User: Which surface of this YCII-related domain-containing protein does the 94-residue minibinder cover?

Target: MNKYLVIYHAPVSAVKAMASATDEEKAAAMQPWFAWKEEMGEHLLDMGSPLFGGLKLNDNGTAVASQKEVTGYSMIQAASYDQAKELLIGHPHLRNGACEIEVHEAISM

Starting binder: SEGEREELLEEFVDDFRFFYRPLRAVFAKAVRKGASVSYIESILDFVRSLLASMRRREDEFRDDEEAREVLRQLAELLDRIERYLRERRRRAAQ

Predicted structure:
């Protein structure tokens, strides 16, 4: 089993739309994530957390707001990138066509 | 600066406030619809993670009454979910 970092991206417009949603609408958006966690079983190492207000660090010691639109992460395990991709097909985050998922192997050194 | 540090802390607390009420609704609906133990445990794990994250920075907002209320509300939700699961396990064992 290999470990993979899963990175969730969402545009500012999607984040703002959810911020203005009712509690019931937010709950309805969150429910499929808990179903996904249940379905993943042992493949899900860490459901992760939402990520807010990220920083980009410059080589001159300053920091600016990140423009990568990263809104969350998870950690999964799978036998290969092909399996990791298969486990993420149909993920609730992708139900919004503007949202994206990246997956990167965390290689053991 | 002091003003920039206070703004960042307020944004941190607001992010957790965002989740509390929707999470209560998710749990309440799961109980009402008879969701599986593993589904409710997935909710519990997320609430635990949020609470642990806030507690790691508790000293930064000890004098912030709104932040303390968020902490209290998350802890109460955690207790409710844990009690529900304990009771459900006891009934299943009978």
């Amino acid at each position: 089993m290999n470990k993979y970092l899963v990175i969730y991206h969402a545009p500012v417009s999607a984040v703002k739309a959810m911020a203005s949603a009712t509690d019931e609408e937010k709950a309805a958006a969150m429910q499929p994530w808990f179903a996904w966690k249940e379905e993943m079983g042992e493949h899900l190492l860490d459901m992760g957390s939402p990520l807010f207000g990220g920083l980009k660090l410059n080589d001159n010691g300053t920091a600016v707001a990140s423009q990568k639109e990263v809104t969350g992460y998870s950690m999964i395990q799978a036998a290969s990138y092909d399996q990791a991709k298969e486990l993420l097909i149909g993920h609730p985050h992708l139900r919004n066509g503007a949202c994206e998922i990246e997956v990167h192997e965390a290689i053991s050194m | 600066s002091e003003g920039e540090r206070e703004e960042l802390l307020e944004e941190f607390v607001d992010d957790f406030r965002f989740f509390y009420r929707p999470l209560r609704a998710v749990f309440a609906k799961a109980v009402r619809k008879g969701a599986s133990v593993s589904y409710i445990e997935s909710i519990l794990d997320f609430v635990r993670s949020l609470l642990a994250s806030m507690r790691r920075r508790e000293d930064e907002f000890r004098d912030d009454e709104e932040a303390r209320e968020v902490l209290r509300q998350l802890a109460e939700l955690l207790d409710r979910i844990e009690r529900y699961l304990r009771e459900r396990r006891r009934r299943a064992a009978q």

Expert: It covers a mostly helical face. The target's M30 and F34, with loop residues P50 and F52, form a hydrophobic patch, bordered by D23 and K26 at one end and K37 and E38 at the other. The binder lays its first two helices across it. All structures and outcomes here are a model's predictions, not laboratory measurements.

User: What does P22->H/S42->Y do to the binder?

Expert: This variant is predicted to bind far worse, with no reliable placement on the target. In the starting design, P22 rests against the target's D23 and K26, while S42 touches target F34 and K37 and hydrogen-bonds to the F34 backbone. Either larger side chain could crowd the interface, but their effects cannot be separated.

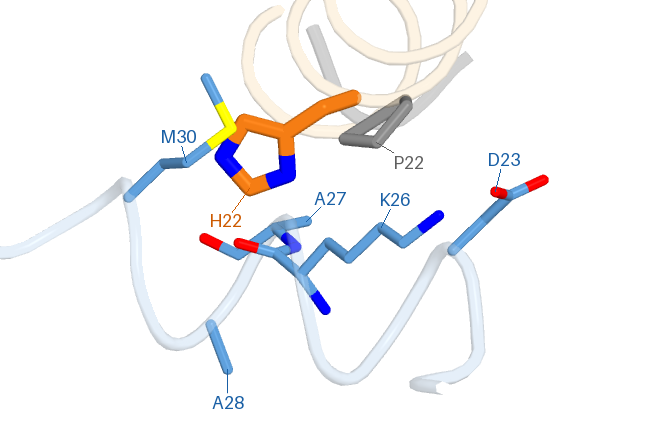
P22->H overlaid on the earlier pose, with the old side chain gray, the new one orange, and target D23, K26, A27, A28 and M30 blue. Each close-up shows one of several predicted models, with close polar atoms joined by dashes; only those that persist from model to model count as bonds in the text.

User: What about V26->P?

Expert: The mutation is expected to hurt badly. Valine nestles against target A27, Q31 and F34, and with proline no convincing complex emerges. Proline lacks a backbone NH, so it may distort the first helix here as well as removing that packing.

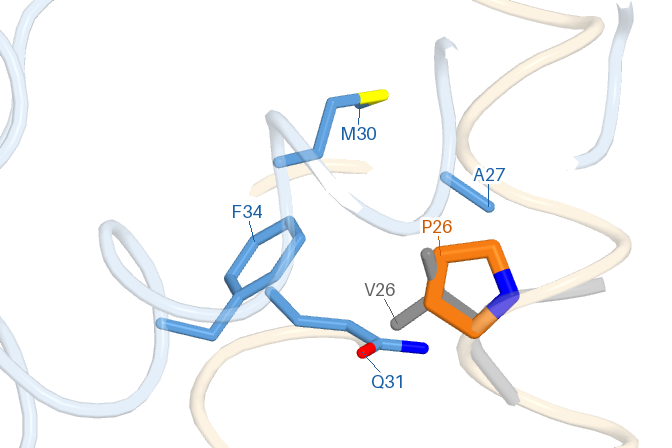
V26->P on the earlier pose, beside target A27, M30, Q31 and F34.

User: And F18->S?

Expert: It is predicted to improve binding, giving the best design so far. Phenylalanine lies against target M18 and K26, whereas serine only grazes K26. The ring is apparently dispensable, though the contacts don't explain why removing it helps.

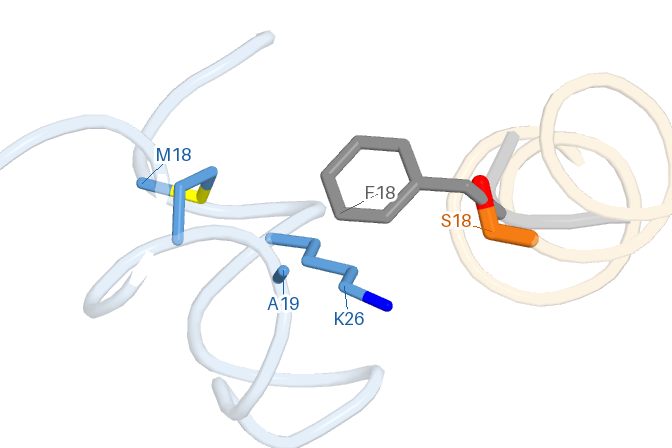
F18->S near target M18, A19 and K26.

User: With S18 carried forward, how does R21->H fare?

Expert: Predicted binding is about the same, so arginine stays. Histidine touches target D23 as arginine does. The binder's D15 and F19 lose contact with target F52, at no evident net cost.

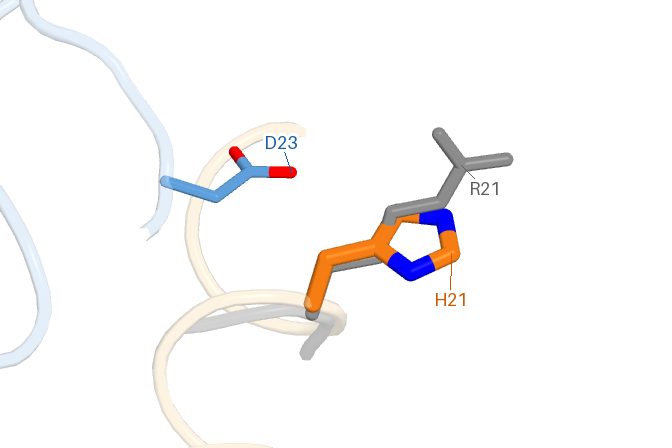
R21->H beside target D23.

User: And R21->L at the same position?

Expert: Leucine is disfavored by the calculation. It still meets target D23, but binder S42 loses its hydrogen bond to the target's F34 backbone. Since histidine is tolerated, the acidic neighbor may simply prefer a polar partner to a hydrocarbon.

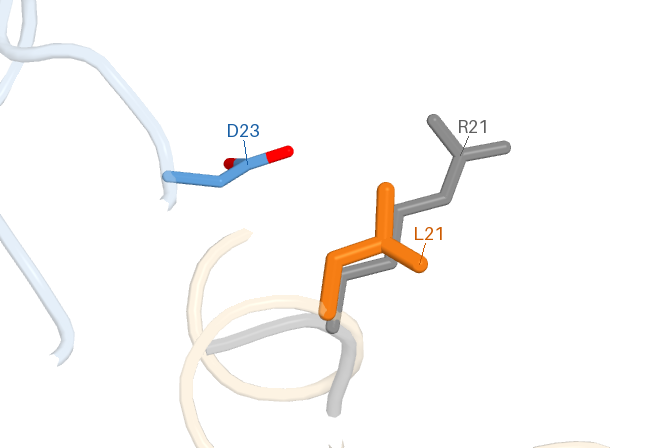
R21->L beside target D23.

User: What happens with R21->Q/S42->Y?

Expert: The pair is predicted to impair binding severely. R21 normally meets target D23, and S42 sits against target F34 and K37, but this variant has no dependable pose. Both variants containing Y42 fare very poorly, which suggests crowding by the ring, although neither isolates it.

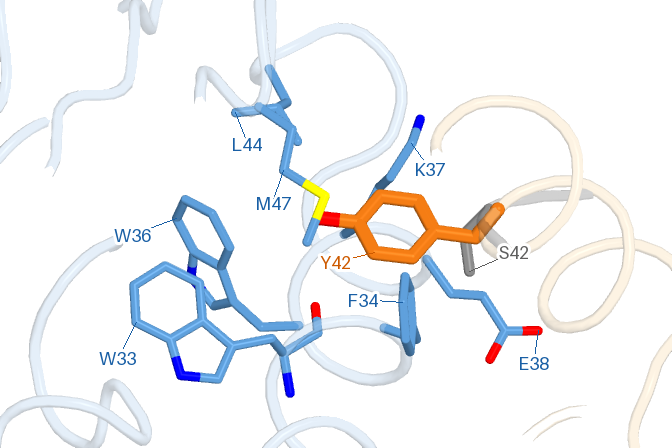
S42->Y on the earlier pose, among target residues including W33, F34, K37 and E38.

User: How about S36->Y, in the binder's loop?

Expert: It is strongly disfavored by the calculation. Serine hydrogen-bonds to target E38, and with tyrosine the binder's position becomes uncertain. Tyrosine also has a hydroxyl, but probably holds it too far from the backbone to make the same bond.

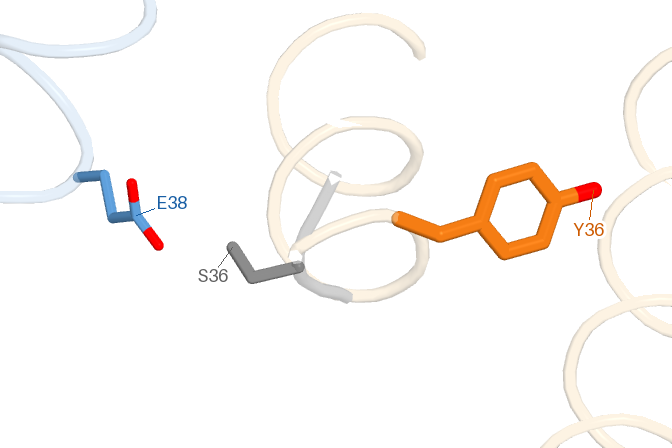
S36->Y on the earlier pose, next to target E38.

User: What does I43->M do?

Expert: This variant is predicted to bind worse. Both side chains press on target F34, so the contacts offer no clear reason. Branched isoleucine may give the ring a firmer seat than flexible methionine.

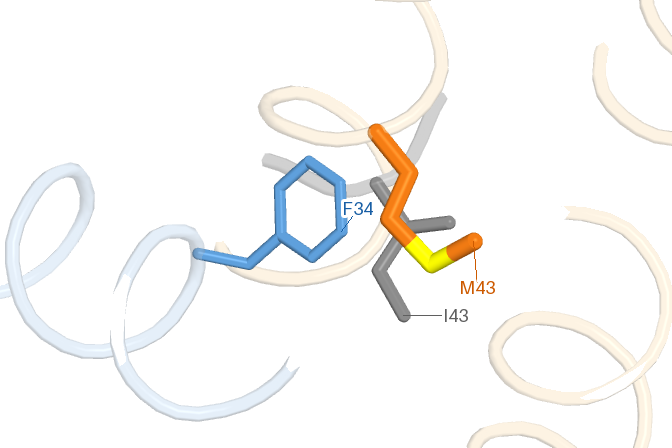
I43->M beside target F34.

User: What about P22->N?

Expert: Asparagine is expected to hurt greatly, leaving no well-defined complex. In the best design so far, proline is tucked among target D23, K26, A27 and M30. That close fit may leave little room for an amide, which also needs hydrogen-bond partners.

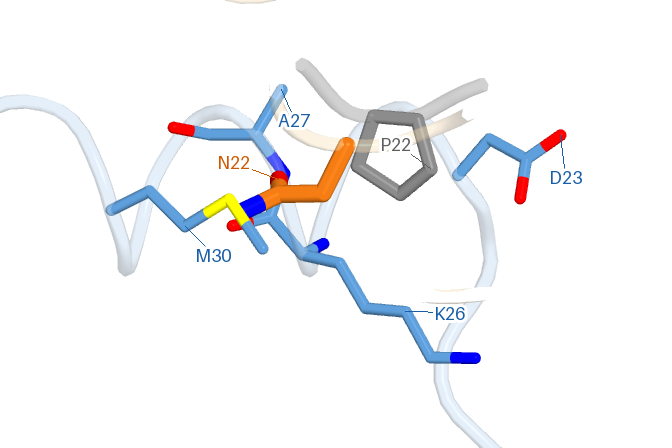
P22->N on the earlier pose, with target D23, K26, A27 and M30.

User: And F19->K?

Expert: The lysine variant is predicted to bind much worse. Phenylalanine spans target M30, P50 and F52, while the variant cannot be placed with confidence. Putting a charge against these nonpolar residues is probably costly.

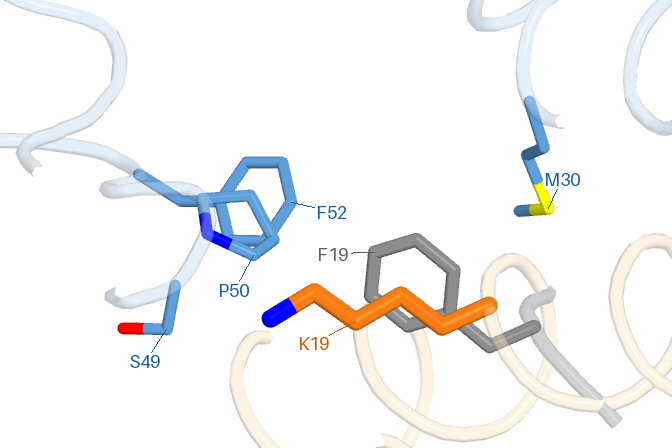
F19->K on the earlier pose, with target M30, S49, P50 and F52.

User: How does I43->E compare?

Expert: It is predicted to impair binding sharply. Isoleucine's contact with target F34 gives way to an unsettled pose. Methionine at least keeps this position nonpolar, whereas glutamate would likely bury a charge against the ring, which may explain the larger penalty.

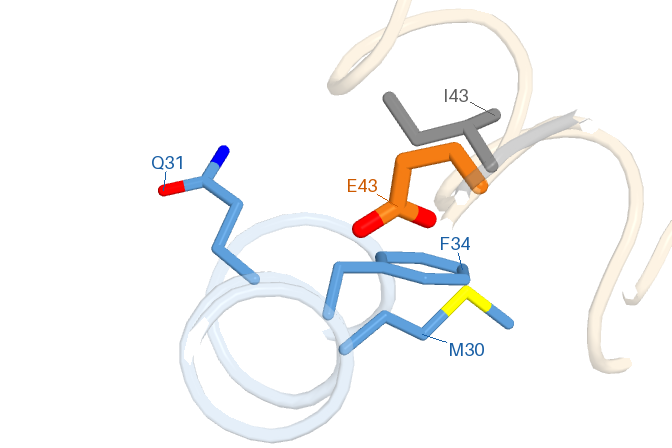
I43->E on the earlier pose, with target M30, Q31 and F34.

User: What about S42->G?

Expert: Glycine is strongly favored by the calculation, and this becomes the best design so far. It gives up serine's hydrogen bond and only brushes target F34 and K37. Binder S38 leaves target E38 and hydrogen-bonds to target K37, including through backbone, while binder D45 loses its packing and salt bridge with that lysine. Removing the side chain may let the second helix settle more comfortably.

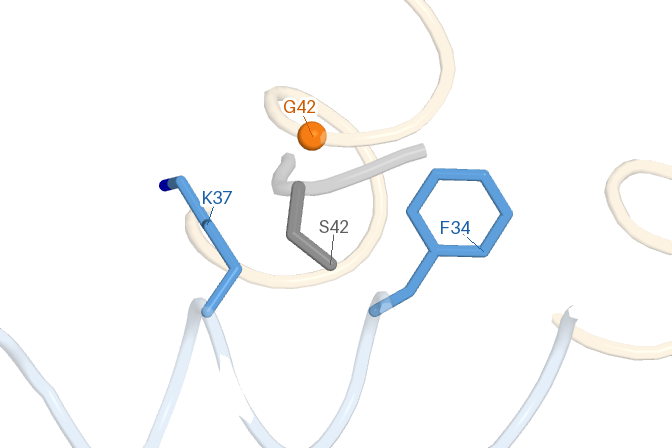
S42->G beside target F34 and K37.

User: With S18 and G42 in place, what does F12->L do?

Expert: It is expected to make little difference and is not kept. Neither residue touches the target consistently in this comparison. Binder R21 gains a salt bridge to target D23, without an overall benefit.

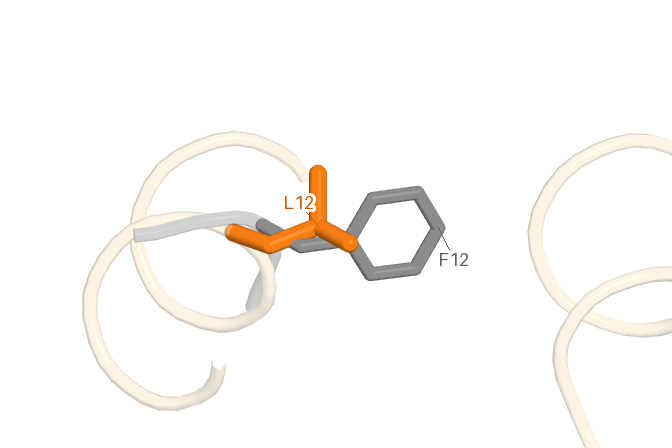
F12->L, with no target residue close enough to draw.

User: And S36->N?

Expert: This mutation is expected to hurt. Asparagine touches target E38 without making serine's hydrogen bond, and the bonds from binder S38 to target K37 disappear too. Taken with tyrosine, this suggests that the loop needs serine's short reach.

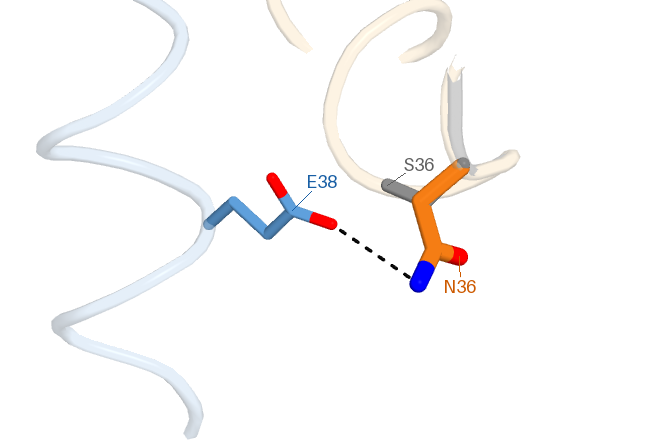
S36->N next to target E38.

User: How does D15->F/K29->D fare?

Expert: The variant is predicted to bind better, so both mutations join the best design so far. D15 touches target F52, while F15 covers both P50 and F52, from which binder F19 withdraws. K29 only skims target Q31, while D29 hydrogen-bonds to it. An aromatic ring suits the nonpolar loop and a carboxylate suits the amide, so either or both could be responsible.

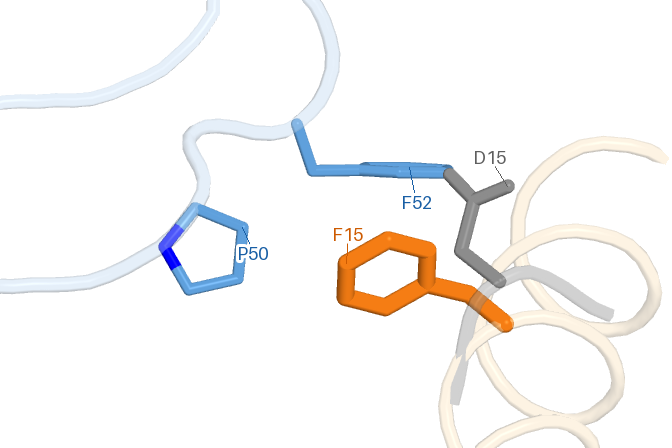
D15->F beside target P50 and F52.

User: Building on that, what about I40->V?

Expert: Predicted binding hardly changes, and isoleucine stays. Neither side chain has a lasting contact with the target, which may be why the trim is tolerated. Binder F19 regains contact with target P50.

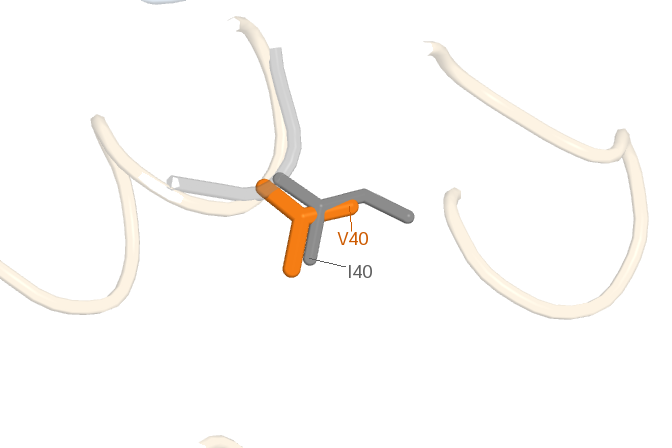
I40->V, with no target residue near enough to show.

User: What happens with P22->G?

Expert: The calculation rates it about equal, so proline remains. Glycine only lightly touches target D23, K26, A27 and M30, where proline fits closely. Binder S18 gains a hydrogen bond to target K26, and binder F15 and F19 reach target L51 and P50 respectively, but binder S38 loses its bonds to target K37. Given the asparagine result, compactness seems to matter more than proline's ring.

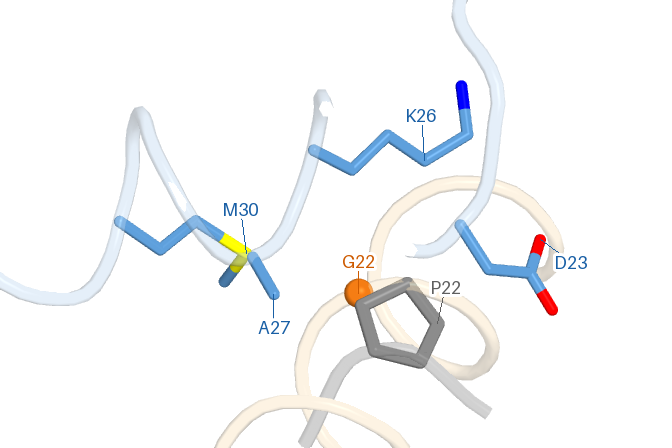
P22->G among target D23, K26, A27 and M30.

User: And Y39->I?

Expert: It is predicted to impair binding. Tyrosine lies over target F34 and A35, whereas isoleucine meets target E38 instead. Binder S38 also shifts to that glutamate, losing its hydrogen bonds to target K37. The shorter, branched side chain probably cannot replace the ring's broad surface.

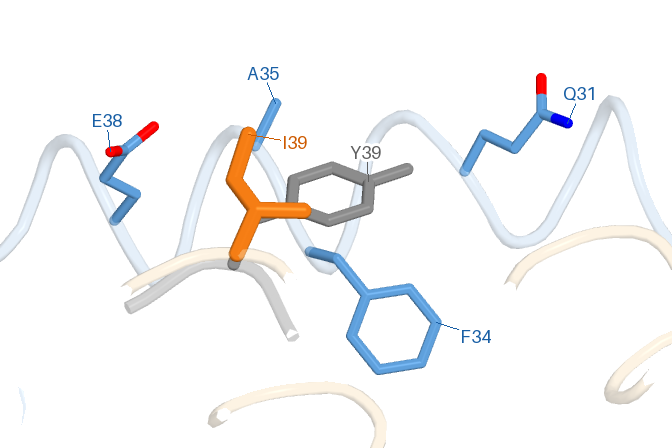
Y39->I with target Q31, F34, A35 and E38.

User: What does Y20->W do?

Expert: It is expected neither to help nor to hurt, so tyrosine stays. Neither ring steadily engages the target. Binder F46 loses contact with target P50, with no apparent penalty.

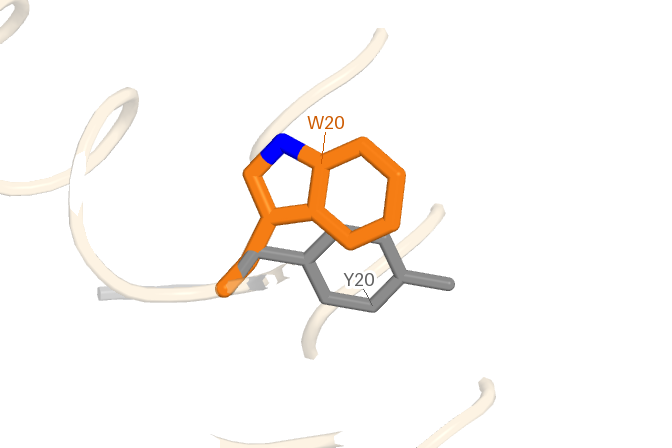
Y20->W, with no target residue close enough to draw.

User: Which design is best overall?

Expert: The one carrying D15->F/F18->S/K29->D/S42->G, which is predicted to bind far better than the starting design and has a confidently modelled interface.

Final binder: SEGEREELLEEFVDFFRSFYRPLRAVFADAVRKGASVSYIEGILDFVRSLLASMRRREDEFRDDEEAREVLRQLAELLDRIERYLRERRRRAAQ

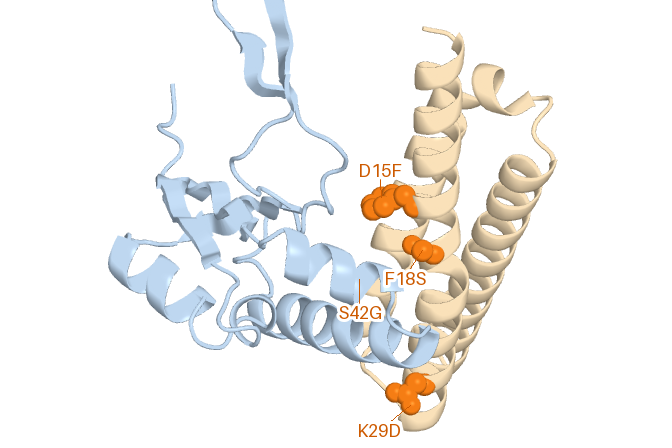
The final complex, with the target pale blue, the binder pale orange, and side chains that differ from the start as orange spheres.

User: So what does this target want from a binder?

Expert: The predictions favor a nonpolar center, with binder L23, V26, Y39, I43 and F46 around target F34, and binder F19 and L23 against target M30. Tyrosine is preferred to isoleucine at binder position 39, and isoleucine to methionine at 43. Where the helices approach closely, they favor compact binder residues: proline or glycine at 22, and especially glycine at 42.

At the rim, they favor binder S36 bonding to target E38, binder S38 bonding to target K37, arginine or histidine at 21 facing target D23, and serine over phenylalanine at binder position 18. Binder F15 on target P50 and F52, and binder D29 beside target Q31, are supported only as a pair.

In the binder, the predictions argue against lysine at 19, glutamate at 43, proline at 26, leucine at 21, asparagine at 22, larger replacements for S36, and probably bulk at 42.